The target is a TerB family tellurite resistance protein from Ruminococcus sp., and the sequence shown may be one domain of it.

Target sequence: MKEKDRLTEGFKLKLEIFINGCDQKEIDLKWNREERGEMEAYYQNDLIAFVVNVMYADGNISPEEVDYLNKNFGFEYTVEELRDVHRFLQDEVYGSFEDQLIDDVKYLMSLDKNMGQSFIKLLLMLCDIISQSDDKVEEAEIRAVAAVKARLESL

Starting binder sequence: MKLRRFLEFTEAFFLWALFKIARYLKKNRGIDVSAEEFKEVYEILRKKGLSPTVSTFLEALEEVRRRQ

Here is the predicted structure of the unmutated complex.
Amino acid sequence: MKEKDRLTEGFKLKLEIFINGCDQKEIDLKWNREERGEMEAYYQNDLIAFVVNVMYADGNISPEEVDYLNKNFGFEYTVEELRDVHRFLQDEVYGSFEDQLIDDVKYLMSLDKNMGQSFIKLLLMLCDIISQSDDKVEEAEIRAVAAVKARLESL
Amino acid sequence: MKLRRFLEFTEAFFLWALFKIARYLKKNRGIDVSAEEFKEVYEILRKKGLSPTVSTFLEALEEVRRRQ
């Protein structure tokens, strides 16, 4: 089994555990749906936006790229869905997304340190999967991953 | 792994994008959007079929505030 396949399976398992805990954690942690919607959806969208932001910031998303992303990260998104994410990331908030992502991590940690650490682990696993994806990641994007990884590890 | 159904993803993402825009506006532009205003912006953008961008959000917000 290739090392990337092992990373992908590990990520899928950890993501499933995180998601399955969300409904009860919303109650336990005083999660505010009026400000962030459903916890599960909010953090899943952060994860997919992170991947799209790093891998596809400069280009168009093709069906082949969506298949590649789904296979390598264990997602089941459609071309339309990922193109919507990509279009949003090209808006004025693009330069602030990393800051917003870190703020979302800090917020979750302030509610529950273990759950925040679990989300950090998911992001770090994505960084590792992206770094091993030679076909789709340029040098500048690899450096961007390293910078985000350093910020996540300092938390 | 059981992700959200396709129809629910599109709405969840739309809301997620609007939440990100609202936080961006507060942090970077000093524009504070109330929960009531946020809901009205959401409805305007949904009715008009407009994508969630800083520009469309601000246009909708201006419309909401004109009604007040």

Every structure and every outcome described here is computed; none of the binding has been measured in a laboratory.

Step 1

The starting design is the first baseline. What happens when three edits on the binder's helix 1 are made together: Phe9 to Asp, Trp16 to Tyr and Phe19 to Tyr?

Prediction: the variant comes out far behind, so the baseline stays. Binder Phe9 packs against the target's Tyr77, Glu81 and Val85, and Asp9 holds none of them steadily. Tyr16 keeps the hydrogen bond to target Asp46 but loses Trp16's packing on Ala49, Phe88 and Phe97. Tyr19 still rests on target Glu35, Arg36 and Gly37. A likely factor is Asp9's negative charge close to target Glu81.

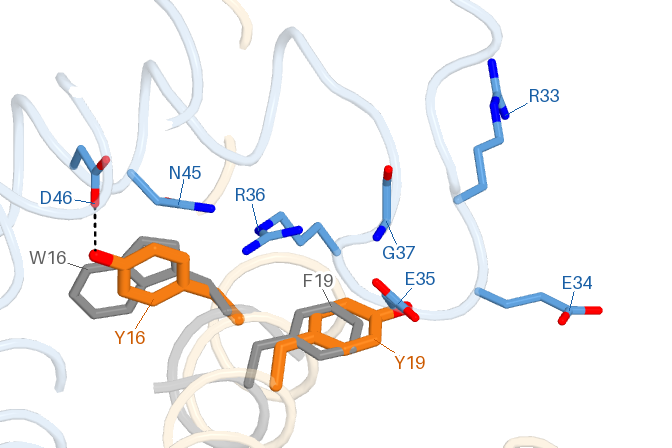
Close-up of Trp16 to Tyr and Phe19 to Tyr, with the old side chains gray, the new ones orange and target residues including Glu35, Arg36, Asn45 and Asp46 blue. Throughout, dashed lines are the polar contacts of just the one model drawn; the discussion ignores those that don't recur across predictions.

Step 2

How does the baseline respond to Ala12 to Val and Arg29 to Lys on helix 1, with Val54 to Lys on helix 3?

Prediction: the trio is strongly deleterious, and the baseline is unchanged. In the baseline, Arg29 forms a salt bridge with target Glu92, Val54 packs on that same residue while its backbone hydrogen-bonds to target Asp91, and Ala12 only grazes Ala41 and Asn45. The variant has no reliably modelled binding arrangement, so its new contacts can't be read. Lys29 and Lys54 both carry a charge that should suit this acidic patch, so the contacts leave the result unexplained.

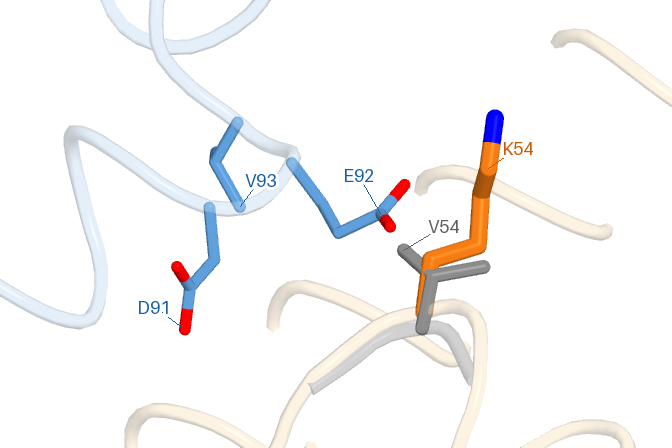
Close-up of Val54 to Lys, with target residues Asp91, Glu92 and Val93.

Step 3

Three helix 1 edits come next: Lys20 to Leu, Arg23 to Tyr and Arg29 to Lys. Is the variant better or worse than the baseline?

Prediction: it is expected to be a much weaker binder, and the baseline holds. Lys20 makes salt bridges to target Asp46 and Asp104 and packs on Phe88 and Gln100. Arg23 hydrogen-bonds to target Tyr42, and Arg29 pairs with Glu92. No dependable pose emerges for the variant. Leu20 has no charge to offer the two aspartates, which may contribute.

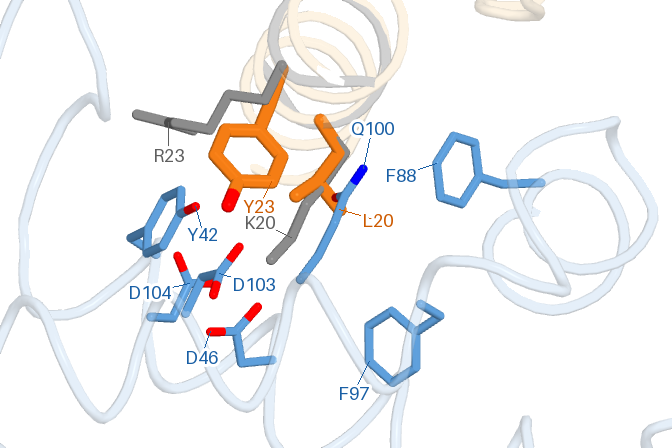
Close-up of Lys20 to Leu and Arg23 to Tyr, the variant laid onto the earlier design's pose, with target residues including Tyr42, Asp46, Asp103 and Asp104.

Step 4

What follows from Phe13 to Trp, Lys20 to Glu and Arg29 to Gln, all on helix 1?

Prediction: binding is computed to be far weaker, and the baseline remains. Phe13 packs on the target's Asp84, Val85 and Phe88, while Lys20 and Arg29 supply the salt bridges to Asp46, Asp104 and Glu92. The model can't place the variant with confidence. The plainest inference is repulsion, since Glu20 would bring a negative charge to two target aspartates.

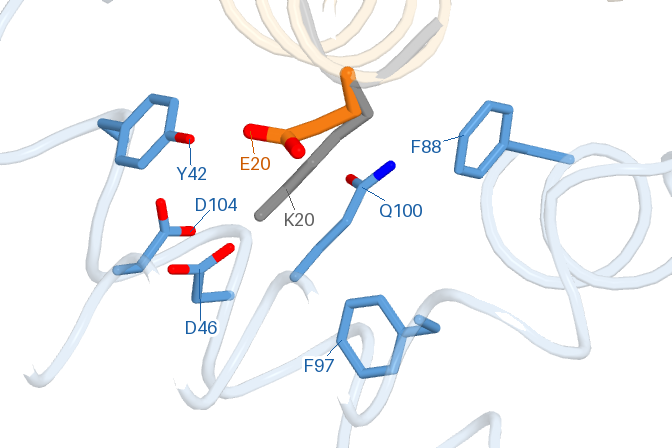
Close-up of Lys20 to Glu, the variant laid onto the earlier design's pose, with target residues including Asp46, Phe88, Gln100 and Asp104.

Step 5

Now Ala12 to Arg and Phe13 to Tyr on helix 1 are joined by Pro52 to His in the loop before helix 3. Where does this leave the design?

Prediction: far behind the baseline, which is kept. Ala12 lightly touches target Ala41 and Asn45, Pro52 lightly touches Phe88, and Phe13 packs firmly on Asp84, Val85 and Phe88. The variant's pose is too uncertain to show what replaces these contacts. Arg12 is much larger than Ala12 and may be hard to fit, though the three edits can't be separated.

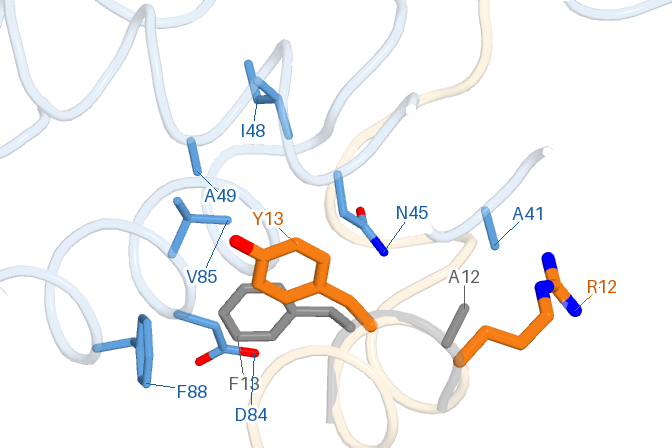
Close-up of Phe13 to Tyr and Ala12 to Arg, the variant laid onto the earlier design's pose, with target residues including Ala41, Asn45, Val85 and Phe88.

Step 6

Would Phe13 to Ser, Phe19 to Tyr and Lys20 to Arg, again on helix 1, improve on the baseline?

Prediction: the combination is deleterious, and the baseline stands. Arg20 preserves both salt bridges, to target Asp46 and Asp104, and Tyr19 gains a hydrogen bond to Arg36. Ser13, however, only brushes Asn45. The binder also shifts: Arg5 gains a salt bridge with target Glu81, while Phe9 loses Tyr77 and Glu81 and Trp16 loses Phe97. Ser13 is probably too small and polar to do the packing of Phe13.

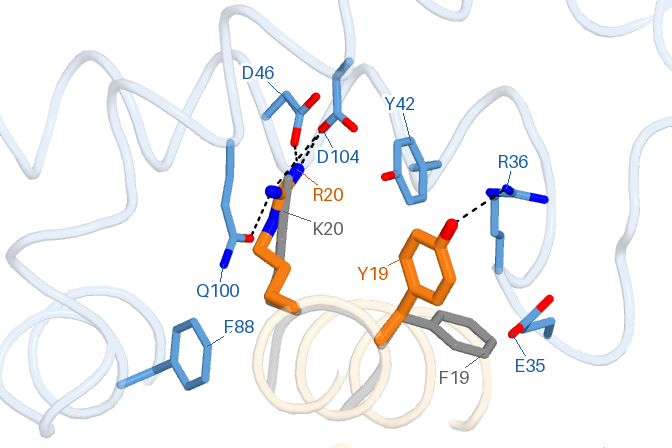
Close-up of Lys20 to Arg and Phe19 to Tyr, with target residues including Arg36, Tyr42, Asp46 and Asp104.

Step 7

Consider Arg4 to Asn and Lys20 to Ser on helix 1, plus Thr53 to Asn in the loop before helix 3. How does this set fare?

Prediction: it is expected to be a weaker binder than the baseline, which stays in place. Ser20 keeps a hydrogen bond to target Gln100 but loses the salt bridges to Asp46 and Asp104. Arg4's faint touch on Glu38 and Glu40 disappears, and position 53 still just grazes Asp91. The loss of Lys20's charge is the likeliest reason.

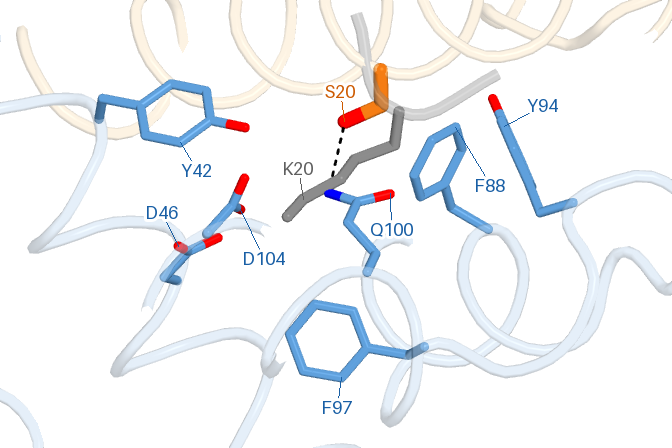
Close-up of Lys20 to Ser, with target residues including Asp46, Phe88, Gln100 and Asp104.

Step 8

What do Phe9 to Leu, Ala12 to Gly and Ala17 to Leu do together on helix 1?

Prediction: binding is computed to be weaker, so nothing is carried forward. Leu9 still packs on target Tyr77 and Val85 but not Glu81, Leu17 stays on Phe88, and Gly12 touches only Asn45. The pose moves, and Trp16 no longer packs on Phe88 or Phe97. The larger Leu17 may push the helix out of place, though either of the other edits could be involved.

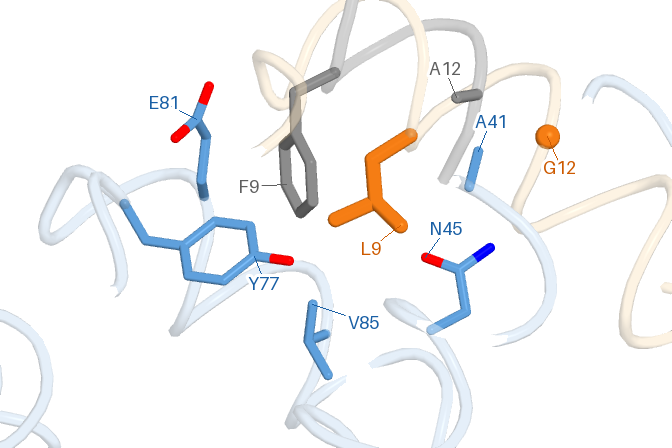
Close-up of Phe9 to Leu and Ala12 to Gly, with target residues including Ala41, Asn45, Tyr77 and Glu81.

Step 9

Phe9 to Gln, Ile21 to Ser and Arg23 to Val are made on helix 1. Does the baseline change?

Prediction: no, because the variant is computed to be highly unfavorable. In the baseline, Phe9 packs on target Tyr77, Glu81 and Val85, Ile21 packs on Phe88, and Arg23 hydrogen-bonds to Tyr42 despite sitting near the like-charged Arg36. No trustworthy pose is found for the variant. Two greasy side chains become polar, which plausibly costs hydrophobic packing.

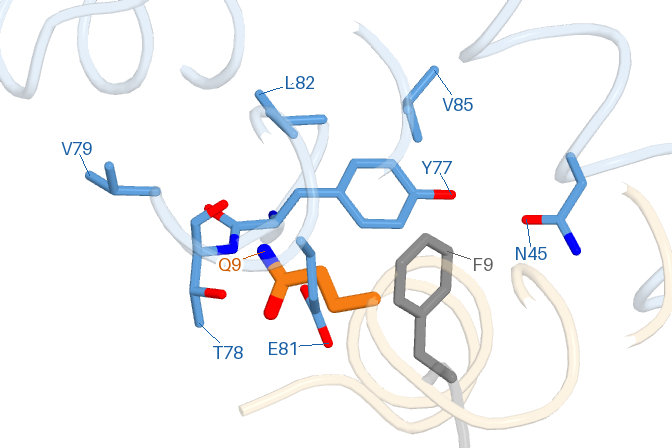
Close-up of Phe9 to Gln, the variant laid onto the earlier design's pose, with target residues including Tyr77, Glu81 and Val85.

Step 10

How do Phe6 to Tyr and Ala17 to Gly on helix 1 perform alongside Val54 to Phe on helix 3?

Prediction: predicted binding is much weaker, and the baseline persists. Phe6 has no steady target contact to lose. Ala17 packs on target Phe88, and Val54 packs on Glu92 while its backbone hydrogen-bonds to Asp91. The variant's interface isn't modelled reliably. Gly17 may loosen the helix, since glycine is flexible, but Phe54 could matter as much.

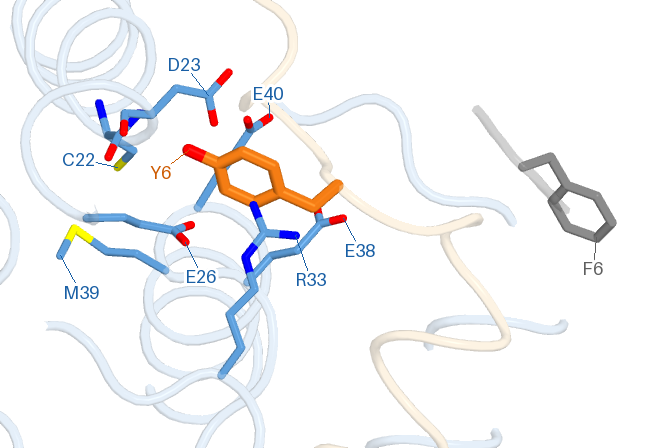
Close-up of Phe6 to Tyr, the variant laid onto the earlier design's pose, with target residues including Arg33, Glu38, Met39 and Glu40.

Step 11

Take Leu3 to Ile and Ala12 to Asp on helix 1 with Lys39 to Glu on helix 2. Ahead or behind?

Prediction: behind, and the baseline is retained. Ile3 now packs on target Leu15, and Asp12 packs on Ala41. Against these gains, Lys39 gives up its salt bridge with target Glu34, and Glu39 finds no steady partner. Like charges offer the simplest explanation, as Glu39 would face a target glutamate.

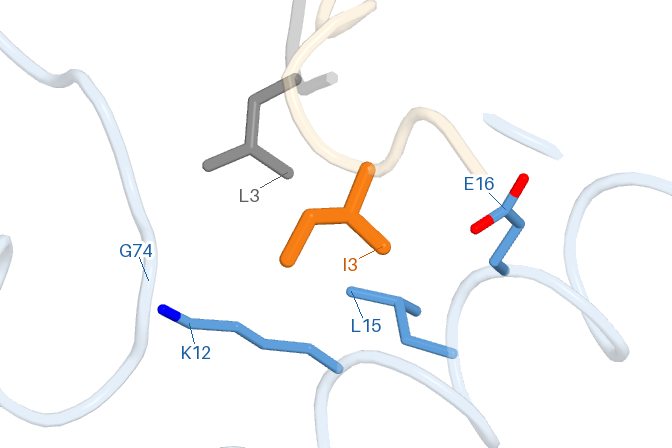
Close-up of Leu3 to Ile, the old binder laid onto the new pose, with target residues Lys12, Leu15, Glu16 and Gly74.

Step 12

What is the result of Ala17 to Phe, Lys20 to Glu and Arg29 to Thr on helix 1?

Prediction: the variant falls far short of the baseline, which remains unchanged. Ala17 packs on target Phe88, Lys20 bridges to Asp46 and Asp104, and Arg29 bridges to Glu92. With the edits, the model offers no pose worth trusting. Glu20 again puts negative charge near target aspartates, a probable but unisolated cause.

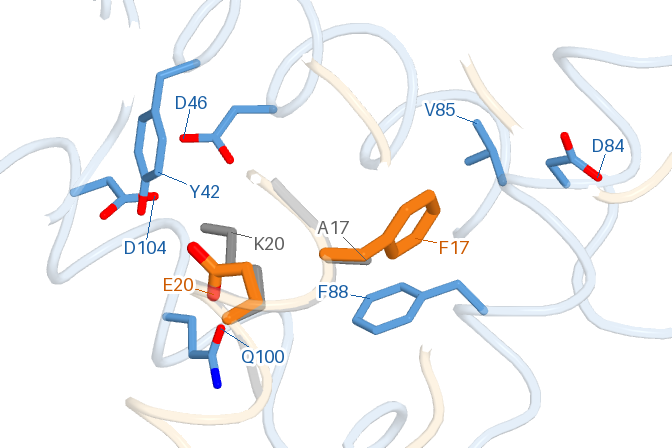
Close-up of Lys20 to Glu and Ala17 to Phe, the variant laid onto the earlier design's pose, with target residues including Asp46, Val85, Phe88 and Asp104.

Step 13

Helix 1 next receives Phe6 to Tyr, Phe9 to Leu and Arg23 to Thr. What is expected?

Prediction: a much weaker binder, leaving the baseline as it is. Phe6 makes no steady contact, so the contacts at stake are Phe9's packing on target Tyr77, Glu81 and Val85 and Arg23's hydrogen bond to Tyr42. The variant's own contacts are too uncertain to interpret. Thr23 is shorter than Arg23 and may not reach as far.

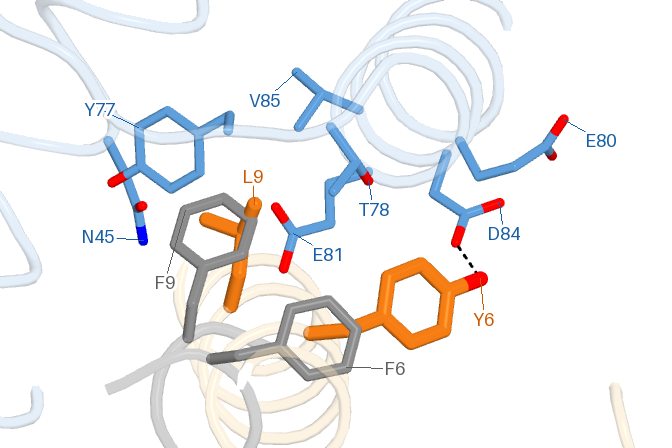
Close-up of Phe9 to Leu and Phe6 to Tyr, with target residues including Tyr77, Glu81, Asp84 and Val85.

Step 14

Suppose Leu3 becomes Val, Lys20 becomes Asn and Arg29 becomes Lys, all on helix 1. How does the binder compare?

Prediction: the set is deleterious, and the baseline survives. Asn20 merely skims target Tyr42, Phe88, Tyr94 and Gln100, without the salt bridges to Asp46 and Asp104. Lys29 no longer holds Glu92, although it is still positively charged. The pose shifts, and Ile21 leaves Phe88. Asn20's lack of charge is a reasonable explanation.

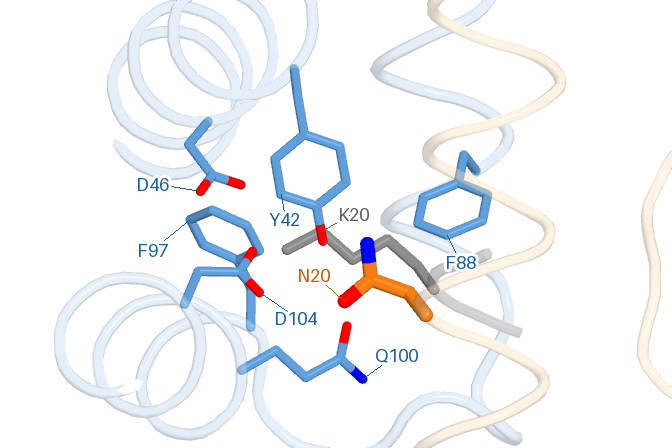
Close-up of Lys20 to Asn, with target residues including Tyr42, Asp46, Gln100 and Asp104.

Step 15

Here Arg4 to Phe and Phe19 to His on helix 1 are combined with Ala35 to Ser on helix 2. What becomes of the baseline?

Prediction: the variant comes out ahead and becomes the new baseline, with all three edits carried forward. Phe4 packs on target Ala41 and Gln44, where Arg4 made only slight contact nearby. His19 swaps packing on Glu34, Glu35 and Gly37 for Tyr42, keeping Arg36. Ser35 hydrogen-bonds to target Glu35. Elsewhere, Arg23 gains a salt bridge with Asp103, and binder Phe38 packs on Glu35. The added polar and packing contacts probably help together.

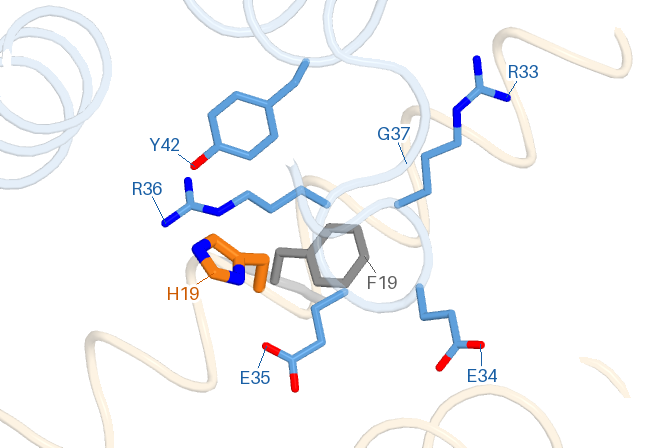
Close-up of Phe19 to His, with target residues including Glu34, Glu35, Arg36 and Tyr42.

Step 16

Against this new baseline, what do Phe6 to Lys and Trp16 to Arg on helix 1 and Thr53 to Tyr in the loop before helix 3 bring?

Prediction: they are computed to be highly unfavorable, and the baseline from step 15 stays. Trp16 packs on target Tyr42, Asn45, Ala49, Phe88 and Phe97 and hydrogen-bonds to Asp46. Thr53 packs on Asp91, and Phe6 has no steady contact. The variant has no firm pose. Arg16 lacks the broad aromatic surface of Trp16, which is a likely part of the loss.

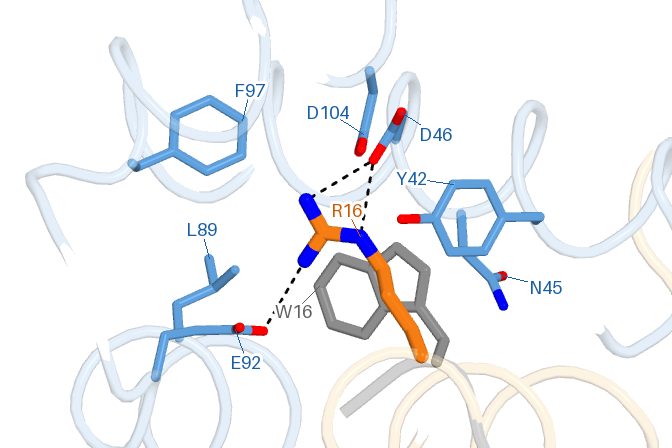
Close-up of Trp16 to Arg, with target residues including Tyr42, Asn45, Asp46 and Phe97.

Step 17

Thr10 to Leu, Ala12 to Gln and Lys27 to Arg are all placed on helix 1. Does the baseline move?

Prediction: yes, predicted binding is stronger, and these three edits join the earlier ones in a new baseline. Gln12 packs on target Glu38 and Ala41 and hydrogen-bonds to the backbone of Glu38, where Ala12 only grazed Ala41 and Asn45. Arg27 forms a salt bridge with Asp103; Lys27 had just a light touch on Asp99. Leu10 adds a slight contact with Asp84. The new polar and charged contacts likely contribute, in unknown shares.

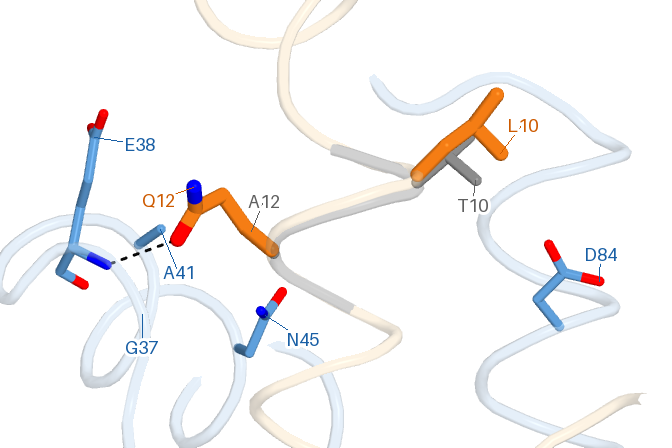
Close-up of Ala12 to Gln and Thr10 to Leu, with target residues including Glu38, Ala41, Asn45 and Asp84.

Step 18

What if Trp16 to Tyr and Ile21 to Val on helix 1 are paired with Ser51 to Asp in the loop before helix 3?

Prediction: the variant is expected to be a weaker binder, so the step 17 baseline is kept. Asp51 gains a salt bridge with target Arg87. Yet Tyr16 loses Ala49, Phe88 and Phe97, Val21 keeps Val93 but not Phe88, and the shifted pose strips Gln12 of its contacts with Glu38 and Ala41. The smaller side chains at 16 and 21 probably fill the hydrophobic surface less well.

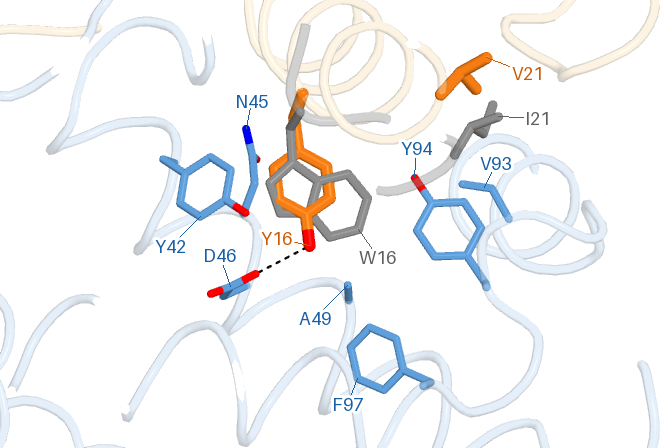
Close-up of Trp16 to Tyr and Ile21 to Val, with target residues including Asn45, Ala49, Val93 and Phe97.

Step 19

Finally for helix 1, how do Phe9 to Asn, Trp16 to Tyr and Arg23 to Met fare together?

Prediction: far behind, and the baseline is untouched. Asn9 loses Phe9's packing on target Tyr77 and Glu81, and Tyr16 again gives up Ala49, Phe88 and Phe97. Met23 packs on Tyr42 and Tyr107 but forfeits Arg23's salt bridges to Asp103 and Asp104. Gln12 also loses its contacts as the pose shifts. Met23's missing charge is one plausible cause among several.

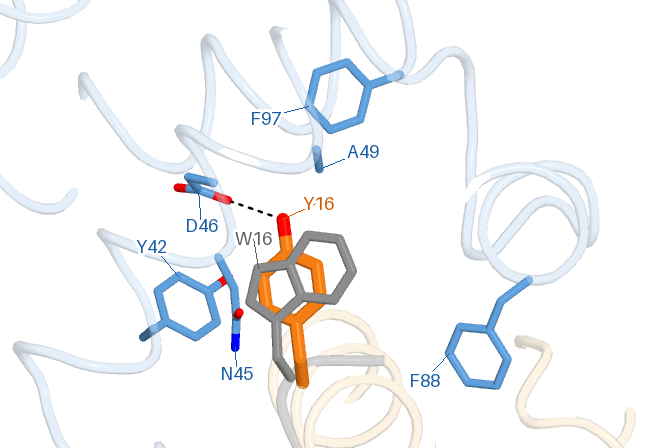
Close-up of Trp16 to Tyr, with target residues including Asn45, Asp46, Phe88 and Phe97.

The best design overall is the one from step 17, predicted to bind far more strongly than the start. It carries Arg4 to Phe, Thr10 to Leu, Ala12 to Gln, Phe19 to His, Lys27 to Arg and Ala35 to Ser.

Final binder sequence: MKLFRFLEFLEQFFLWALHKIARYLKRNRGIDVSSEEFKEVYEILRKKGLSPTVSTFLEALEEVRRRQ

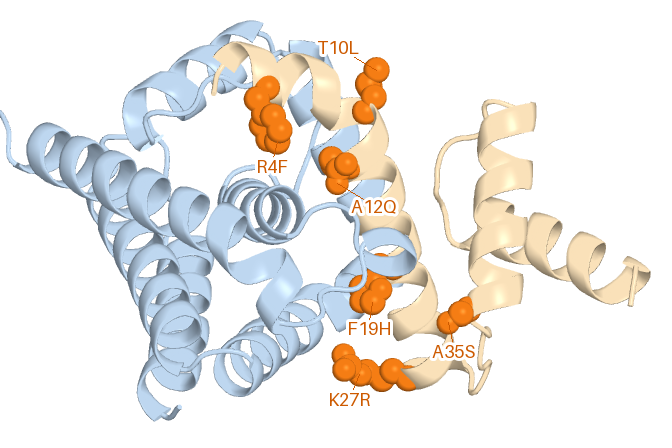
The whole final complex, with the target pale blue, the binder pale orange and the side chains that differ from the start shown as orange spheres.

What this target wants from a binder

The predictions favor a helix 1 that presents both greasy and positively charged side chains. Every step changes three residues, so these lessons describe patterns, not proven single effects.

The hydrophobic contacts center on binder Phe9, Phe13 and Trp16, which meet target residues such as Tyr77, Val85, Phe88 and Phe97. No set that replaces any of them comes out ahead, even when the substitute is Leu at 9, Tyr or Trp at 13, or Tyr at 16. Large aromatics are the safer choice there. Ala17 is best left small on present evidence, since Gly, Leu and Phe all appear in losing sets.

The target's acidic residues favor positive charge. Lys20 faces Asp46 and Asp104, Arg23 and Arg27 face Asp103, Arg29 faces Glu92, and Lys39 faces Glu34. Avoid negative charge at 20 and 39 above all. Charge alone may not suffice: Arg20 keeps its salt bridges in a losing set, and Lys29 never appears in a winning one.

Near target Glu35, Glu38 and Tyr42, polar side chains can serve well, as His19, Ser35 and Gln12 do. Phe4 adds packing on Ala41 and Gln44. These edits arrive in winning groups, so their separate worth stays open.